Editing a nanobody against an archaeal ZPR1-type zinc finger protein

The target is an archaeal zinc finger ZPR1-type domain-containing protein, possibly a single domain of it.

Target sequence: MDEQDINIPCPICQQEGKLRMVAHVDEIPYFGEHTQVTVMCHACGWRQTDFIPAEGRKAGAWSLRIDDVKKLRSRVVRSSSCTVRIPELELEVMPGTNSTGYVSNIEGVLNRFIDIINMVRRDVVRDLSSPDAEQEELMQSLQTLDGLLHSIENAGNSTEFTVDFLDPNGHSMILDEDADERELTAEELEELPIGPDPAVFSSDDVAN

Starting nanobody, numbered sequentially along the chain: EVQLVESGGGLVQAGGSLRLSCVASGINADLYFVAWYRQPPGNERDWVATIVGGSTAYADSVKGRFTVSRDNAKNTLYLQMNSLEPEDTATYYCWDVVPDIWGQGTLVTVSS

Folding the sequences together gives this model.
């Protein structure tokens, strides 16, 4: 296991001399040889893991229709640069400061959406108790969020939808014989967070 | 073996802009964890900006003026430098941290 101190300030807390990188090459069953890289900040606790395939990859997309509960067990590698979408539900999770790579299955991917939806749901419920609240709009939002939870919780059973991985680094994969792989278009690359010509990056400089 | 080649340096007046490029080539070339550094004349290399996965960070001296980006189809890292100041004069290097490979550098000179 190769470990080294990296003299780059932490992307989160900006402290110097606190980053450590651990990298090793390993075989991920069915996905092939990868370099697993973990970057850790010992000052603020920031941590990011990713899996870099041994062979170079172009920006790519993977798609799988979840039409059977067996699809929930299909294995995935999701990189920290991957946008995950469920187009039928108009949901997406974009990469961000706390985004990390993982090896999991479709169920794990869906559970992350459930966690996010539940966080938003708690905020809507809290706002409904405010005297200044827009009650009708908040109640409609709550009904929408509950509908999304129902759809995801019954995936492959009474509901079905598509899971898309869109990865400008090409490090993500869905392992299923029904999964479709394609290259990202130039238009898609322009719309994703790490694109060829960003006028404004998502960073601390847009915070109020 | 991975090779990095920077380009786009040159002479520019204060207040001007330049776009630097760093092209990665070779088997297993990948720009996952990359950084821009600069070395002012007679000084040590200073950190400028980083991309690691989906995260970016900038030195305080360049925030709001410099933007790092990546074009994975061309395997190219960019540094867009706006509102240049004479203190930005340096040789700029890209560094691919995982394979620990540096480019040869490209000179940027900002005149007053």
């Amino acid at each position: 296991m190769d470990e080294q101190d990296i003299n780059i300030p932490c992307p989160i807390c900006q402290q110097e001399g606190k980053l450590r990188m651990v990298a090793h090459v390993d075989e991920i069953p069915y996905f092939g040889e990868h370099t697993q890289v973990t970057v850790m900040c010992h000052a603020c606790g920031w941590r990011q893991t990713d899996f870099i395939p041994a062979e170079g990859r172009k920006a790519g997309a993977w798609s799988l229709r979840i039409d059977d509960v067996k699809k929930l067990r299909s294995r995935v590698v999701r990189s920290s640069s991957c946008t995950v979408r469920i187009p039928e539900l108009e949901l997406e999770v974009m990469p961000g400061t706390n985004s990390t790579g993982y090896v999991s299955n479709i169920e794990g991917v869906l559970n992350r959406f459930i966690d996010i939806i539940n966080m938003v749901r708690r905020d809507v419920v809290r706002d409904l108790s405010s005297p200044d609240a827009e009650q009708e709009e908040l109640m409609q939002s709550l009904q929408t969020l509950d509908g999304l939870l129902h759809s995801i919780e019954n995936a492959g059973n009474s509901t079905e939808f598509t899971v898309d991985f869109l990865d400008p680094n090409g490090h993500s994969m869905i392992l299923d014989e029904d999964a479709d792989e394609r290259e990202l278009t130039a238009e898609e690359l322009e719309e994703l967070p790490i694109g060829p010509d960003p006028a404004v990056f998502s960073s601390d400089d847009v915070a109020n | 073996e991975v090779q990095l080649v920077e380009s786009g340096g040159g002479l520019v007046q204060a207040g001007g802009s330049l776009r630097l490029s760093c092209v990665a080539s070779g088997i297993n070339a990948d720009l996952y964890f990359v950084a821009w550094y600069r070395q002012p004349p007679g000084n040590e290399r200073d950190w400028v900006a980083t991309i690691v996965g989906g995260s970016t960070a900038y030195a305080d001296s360049v925030k709001g003026r410099f933007t790092v980006s990546r074009d994975n189809a061309k395997n190219t890292l960019y540094l867009q430098m706006n509102s240049l100041e004479p203190e930005d004069t340096a040789t700029y290097y890209c560094w691919d941290v995982v394979p620990d490979i540096w480019g040869q550098g490209t000179l940027v000179t900002v005149s007053s």

All structures and binding effects described here come from computation, and none has been measured.

1. The first edit is V97->P, in CDR3, where the valine packs against target I6. The variant is predicted to bind more weakly than the starting design, which remains the baseline. No reliable binding pose emerges. Proline restricts the backbone and lacks an amide hydrogen, so it may distort the stretch that presents a hydrophobic side chain to the target.

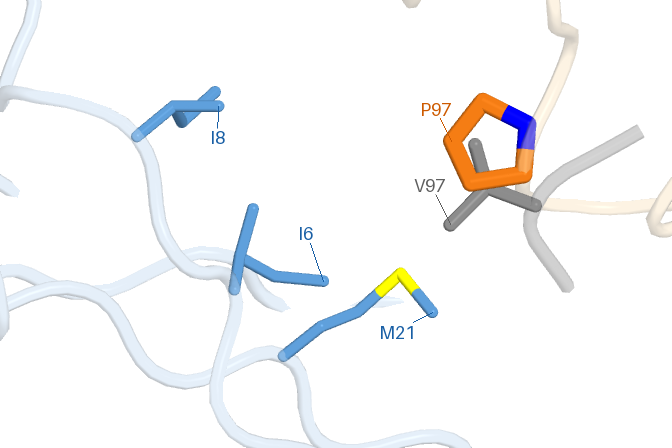
V97->P near target I6, I8 and M21, with the old side chain in gray, the new one in orange and target residues in blue. Here and below, any dashes link polar atoms that lie close in one sampled model; the text goes by what most predictions agree on, which may be fewer bonds.

2. Next comes Y32->F + S55->V + D100->Q. In CDR1, Y32 lies against target V37, D50, I52 and H171 and hydrogen-bonds to Q48 and D50. S55 in CDR2 only grazes target W46 and Q48, and D100 in CDR3 has no steady partner. This is a better predicted binder and becomes the baseline. The pose shifts: F32 rests on target V37, Q48, T49, D50 and S80, V55 meets P11 and T97, and Q100 hydrogen-bonds to Q4. New hydrophobic contact and one less negative charge facing an acidic target could both help, but no edit can be credited alone.

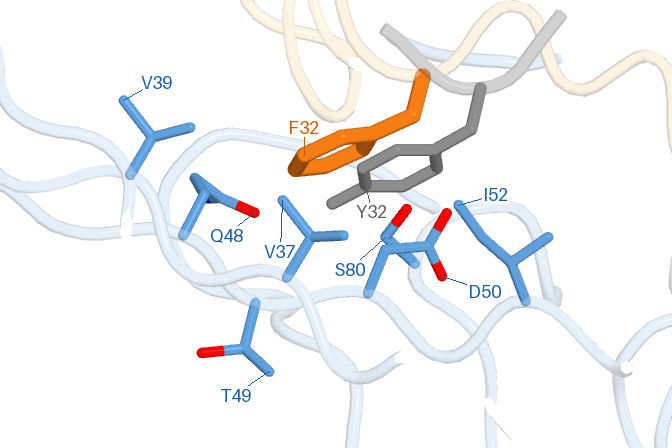
Y32->F with target V37, Q48, D50, I52 and S80.

3. T50->I + V55->L enlarges CDR2 residues that touch target I8 (T50) and target P11 and T97 (V55). Predicted binding is weaker, and both edits are dropped. The model cannot place this variant with confidence. Either site may be too snug for the extra bulk.

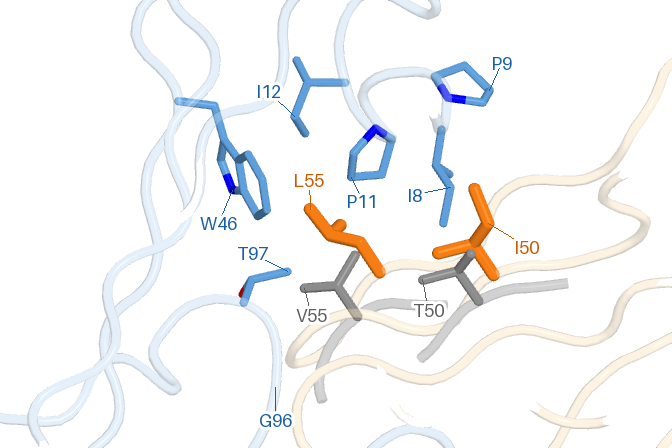
T50->I + V55->L with target I8, P11 and T97.

4. In V52->Y + V98->W, aromatics replace a CDR2 valine on target P11 and W46 and a CDR3 valine on target V37. The result is a poorer predicted binder, so the baseline stands. Its pose is uncertain, though a large ring could plausibly crowd either spot.

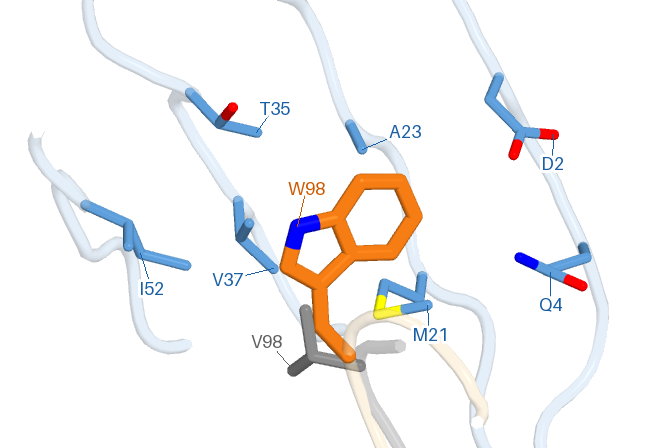
V98->W with target M21, A23, T35, V37 and I52.

5. This round tries I27->F + F32->L + G53->A. I27 in CDR1 brushes target A54, F32 sits on the patch around target D50, and G53 in CDR2 lightly touches target Q48, S80 and G96. The variant is predicted to bind more weakly and is set aside. With no trustworthy pose, the cause is open: losing the ring at 32 and losing glycine's flexibility at 53 are both candidates.

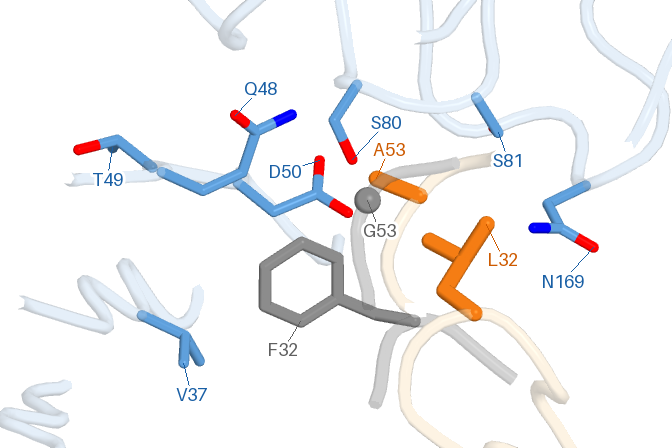
F32->L + G53->A with target V37, Q48, D50 and S80.

6. N28->R + F32->V + T50->N alters three contacting residues. N28 in CDR1 hydrogen-bonds to the target backbone at P53, A54 and G56, F32 covers the D50 patch, and T50 touches target I8. Predicted binding is far weaker, and nothing is kept. No convincing complex forms. Each edit could do harm, by disturbing backbone hydrogen bonds, shrinking a contact or putting an amide against a hydrophobic residue.

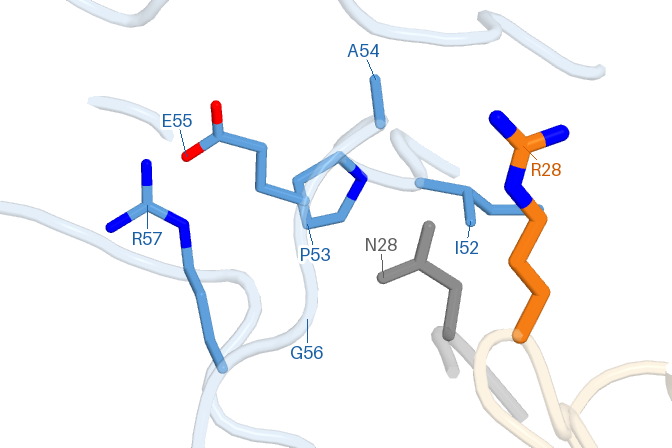
N28->R, overlaid on the earlier design's pose, with target P53, A54, G56 and R57.

7. G54->A + Y58->L changes two CDR2 positions. G54 skims target G96 and I194 to P196, while Y58 makes no lasting contact. The variant is predicted to bind about as well as the baseline, which is retained. A54 now packs on target P95 and G96 and L58 grazes Q14, but the binder's D30 and R70 lose hydrogen bonds to target N169. Gains and losses may cancel.

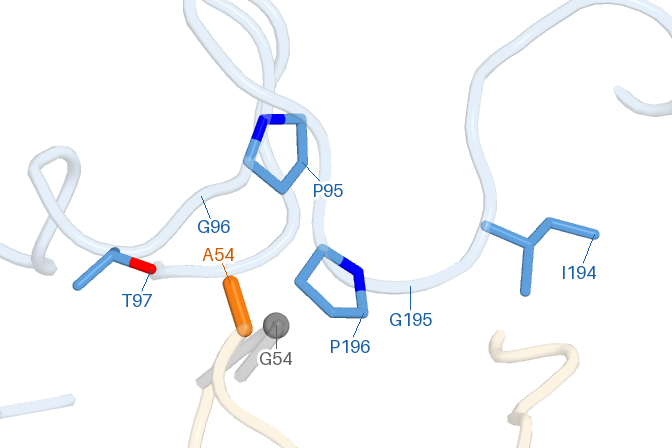
G54->A with target P95, G96 and I194 to P196.

8. G54->Y puts a much larger residue at the same lightly engaged position. Predicted binding is essentially unchanged, and the glycine stays. The ring lies on target S81 and P95, while the binder's F32 loses target S80 and its R70 loses N169 and I194. Position 54 seems to have room, but filling it trades one contact for another.

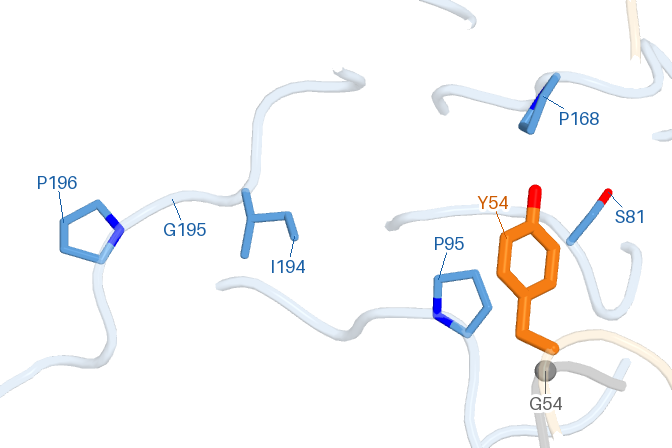
G54->Y with target S81, P95 and I194 to P196.

9. The edit T56->Y replaces a CDR2 threonine that makes only glancing contact with target P11. It gives a poorer predicted binder and is discarded. The pose is unresolved, and so slight an original contact does not explain the loss.

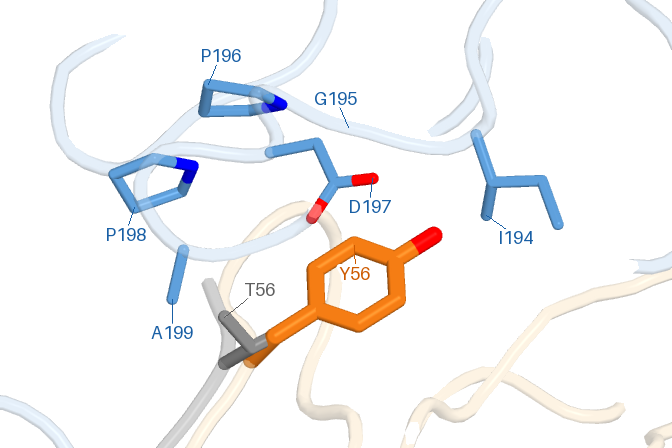
T56->Y with target I194 to A199.

10. F33->Y + V97->I makes two small additions. F33 in CDR1 packs against target I6, I8 and V39, and V97 against I6. This variant is predicted to bind more tightly and takes over as the baseline. Y33 keeps target V39 and now packs on and hydrogen-bonds to D50, while I97 stays on I6. The binder's D30 is no longer close to the like-charged target D50, and G53 gains a backbone hydrogen bond to target Q48. Giving D50 a hydroxyl partner and easing repulsion are plausible reasons, although the isoleucine may contribute too.

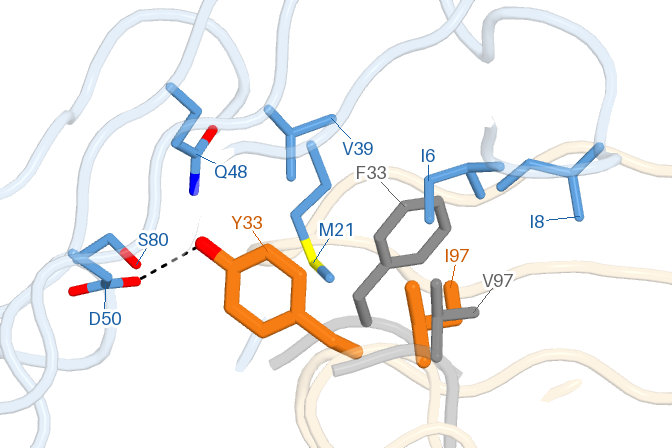
F33->Y + V97->I with target I6, I8, M21, V39 and D50.

11. Now consider G53->D + W95->Y + V98->Y. The backbone of G53 bonds to target Q48, while in CDR3 W95 packs on target I6 and V98 on V37. The combination is a much poorer predicted binder and is not carried forward. It has no dependable pose. Added negative charge, a smaller ring at 95 and bulk at 98 are all suspects.

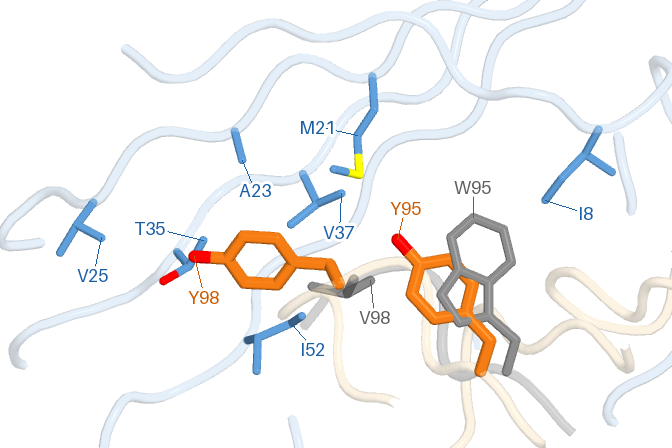
W95->Y + V98->Y with target I8, M21, A23 and V37.

12. In F32->D + I51->F, the outgoing F32 rests on target S80, S81 and I194, and I51 in CDR2 just reaches I194. The variant is predicted to bind more weakly, leaving the baseline in place. F51 packs on target I194 and D32 hydrogen-bonds to N169, but D32 also sits near target D50. Repulsion between the carboxylates, along with the lost ring, probably outweighs the gains.

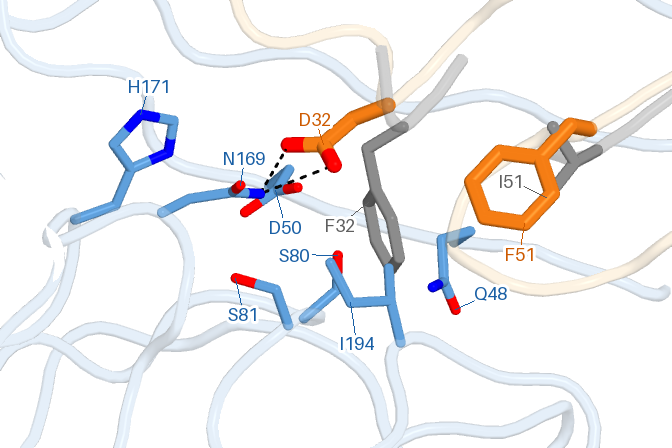
F32->D + I51->F with target D50, S80, S81, N169 and I194.

13. F32->Y restores the original residue in place of the phenylalanine on target S80, S81 and I194. The design is predicted to bind more tightly and is the new baseline. Y32 hydrogen-bonds to target D50, S79, S80 and S81 and packs against I52, N169 and H171, while the binder's Y33 adds a bond to target Q48. This single edit isolates the hydroxyl, which appears to suit the polar pocket. It also suggests that the gain in round 2 came from the other edits, although the surroundings have since changed.

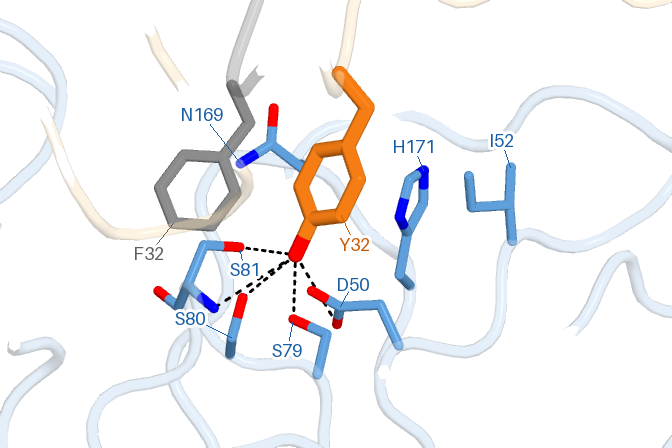
F32->Y with target D50, S79, S80, S81, N169 and H171.

14. V98->F tests, by itself, the valine that touches target V37. Predicted binding becomes far weaker, so the valine is kept. F98 spreads over target M21, A23, T35, V37 and I52, but the binder's Y32 loses its hold on target D50 and I52. The ring seems to win contacts by displacing a more valuable residue. Such crowding would also fit rounds 4 and 11, which put aromatics here.

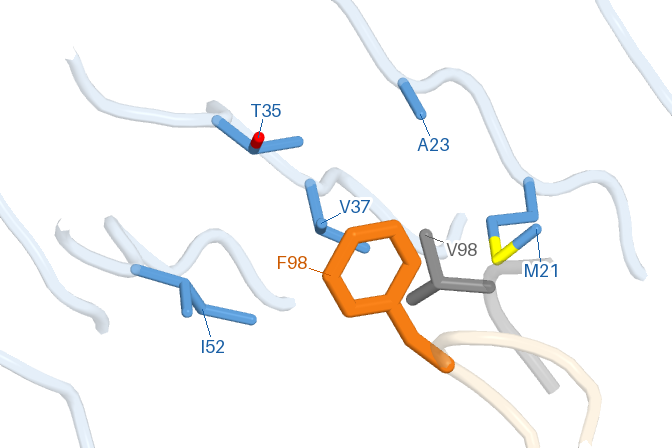
V98->F with target M21, A23, T35, V37 and I52.

15. T56->Q + Q100->S changes two hydrogen-bonding residues. T56 now lies against target G195 and bonds to its backbone, and Q100 bonds to target Q4. This is a far poorer predicted binder, and both edits are abandoned. The model settles on no clear pose. Glutamine may be too long at 56, which would fit the tyrosine result in round 9, or serine too short at 100.

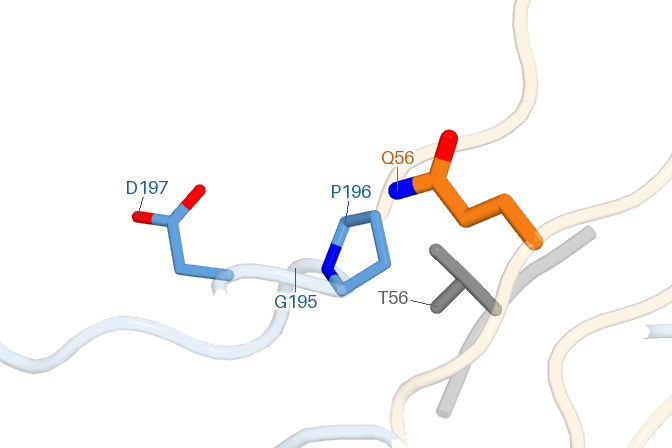
T56->Q with target G195, P196 and D197.

16. A35->F replaces an alanine at the end of CDR1 that is in faint contact with target I8. The variant is predicted to bind much more weakly, and the baseline holds. No credible pose is found. The binder's W47, T50 and W95 have all packed on I8, so there may be no space for another ring. A light contact need not mean an empty cavity.

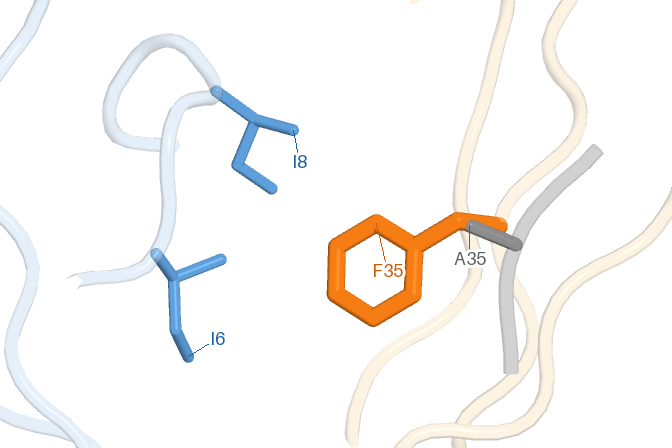
A35->F with target I6 and I8.

17. With Y58->K, a tyrosine that scarcely reaches target P196 becomes a lysine. Predicted binding stays about level, and the edit is not adopted. K58 finds no stable partner. Together with round 7, this suggests that position 58 is peripheral.

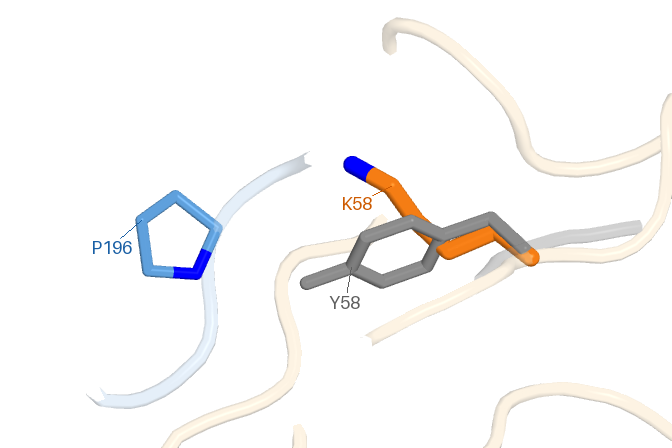
Y58->K with target P196.

18. V52->L lengthens a residue whose steady contact in this baseline is a backbone hydrogen bond to target Q48. The variant is a better predicted binder and becomes the baseline. L52 keeps that bond and packs on target P11 and W46. The binder's G54 gains a backbone bond to target G195, while V98 loses touch with target V37. Leucine probably fills a hydrophobic gap that valine leaves open and that tyrosine, in round 4, may have overfilled.

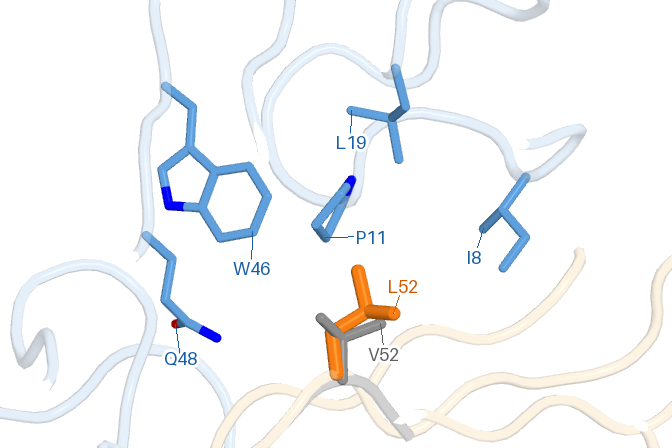
V52->L with target I8, P11, L19, W46 and Q48.

The round 18 design is the best overall. It carries F33->Y + V52->L + S55->V + V97->I + D100->Q, has a confidently modelled interface, and is predicted to bind far more tightly than the starting nanobody.

Final sequence: EVQLVESGGGLVQAGGSLRLSCVASGINADLYYVAWYRQPPGNERDWVATILGGVTAYADSVKGRFTVSRDNAKNTLYLQMNSLEPEDTATYYCWDIVPQIWGQGTLVTVSS

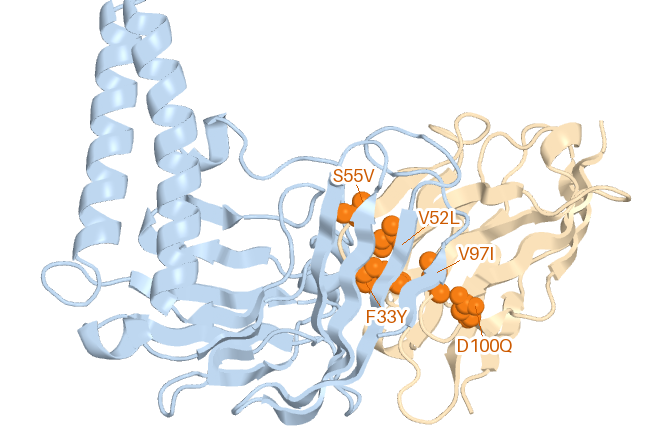
The final complex, with the target in pale blue, the binder in pale orange and side chains that differ from the start as orange spheres.

The predictions favor a binder that serves two kinds of surface. The polar region around target Q48, D50 and S79 to S81 suits tyrosines at binder positions 32 and 33, which supply both rings and hydroxyls. The hydrophobic surface of target I6, I8, P9, P11, M21 and W46 suits the binder's W47, T50, W95 and I97, with medium-sized aliphatic residues at 52 and 55. At the edges, the favored design keeps N28, T56 and Q100 for hydrogen bonds to target A54, G195 and Q4, while positions 54 and 58 tolerate substitution without gain.

The predictions disfavor an acidic residue near target D50, proline at binder position 97, and large rings at 35, 56 or 98. Extra contact appears worthwhile only when it leaves the tyrosines' hold on the D50 region intact.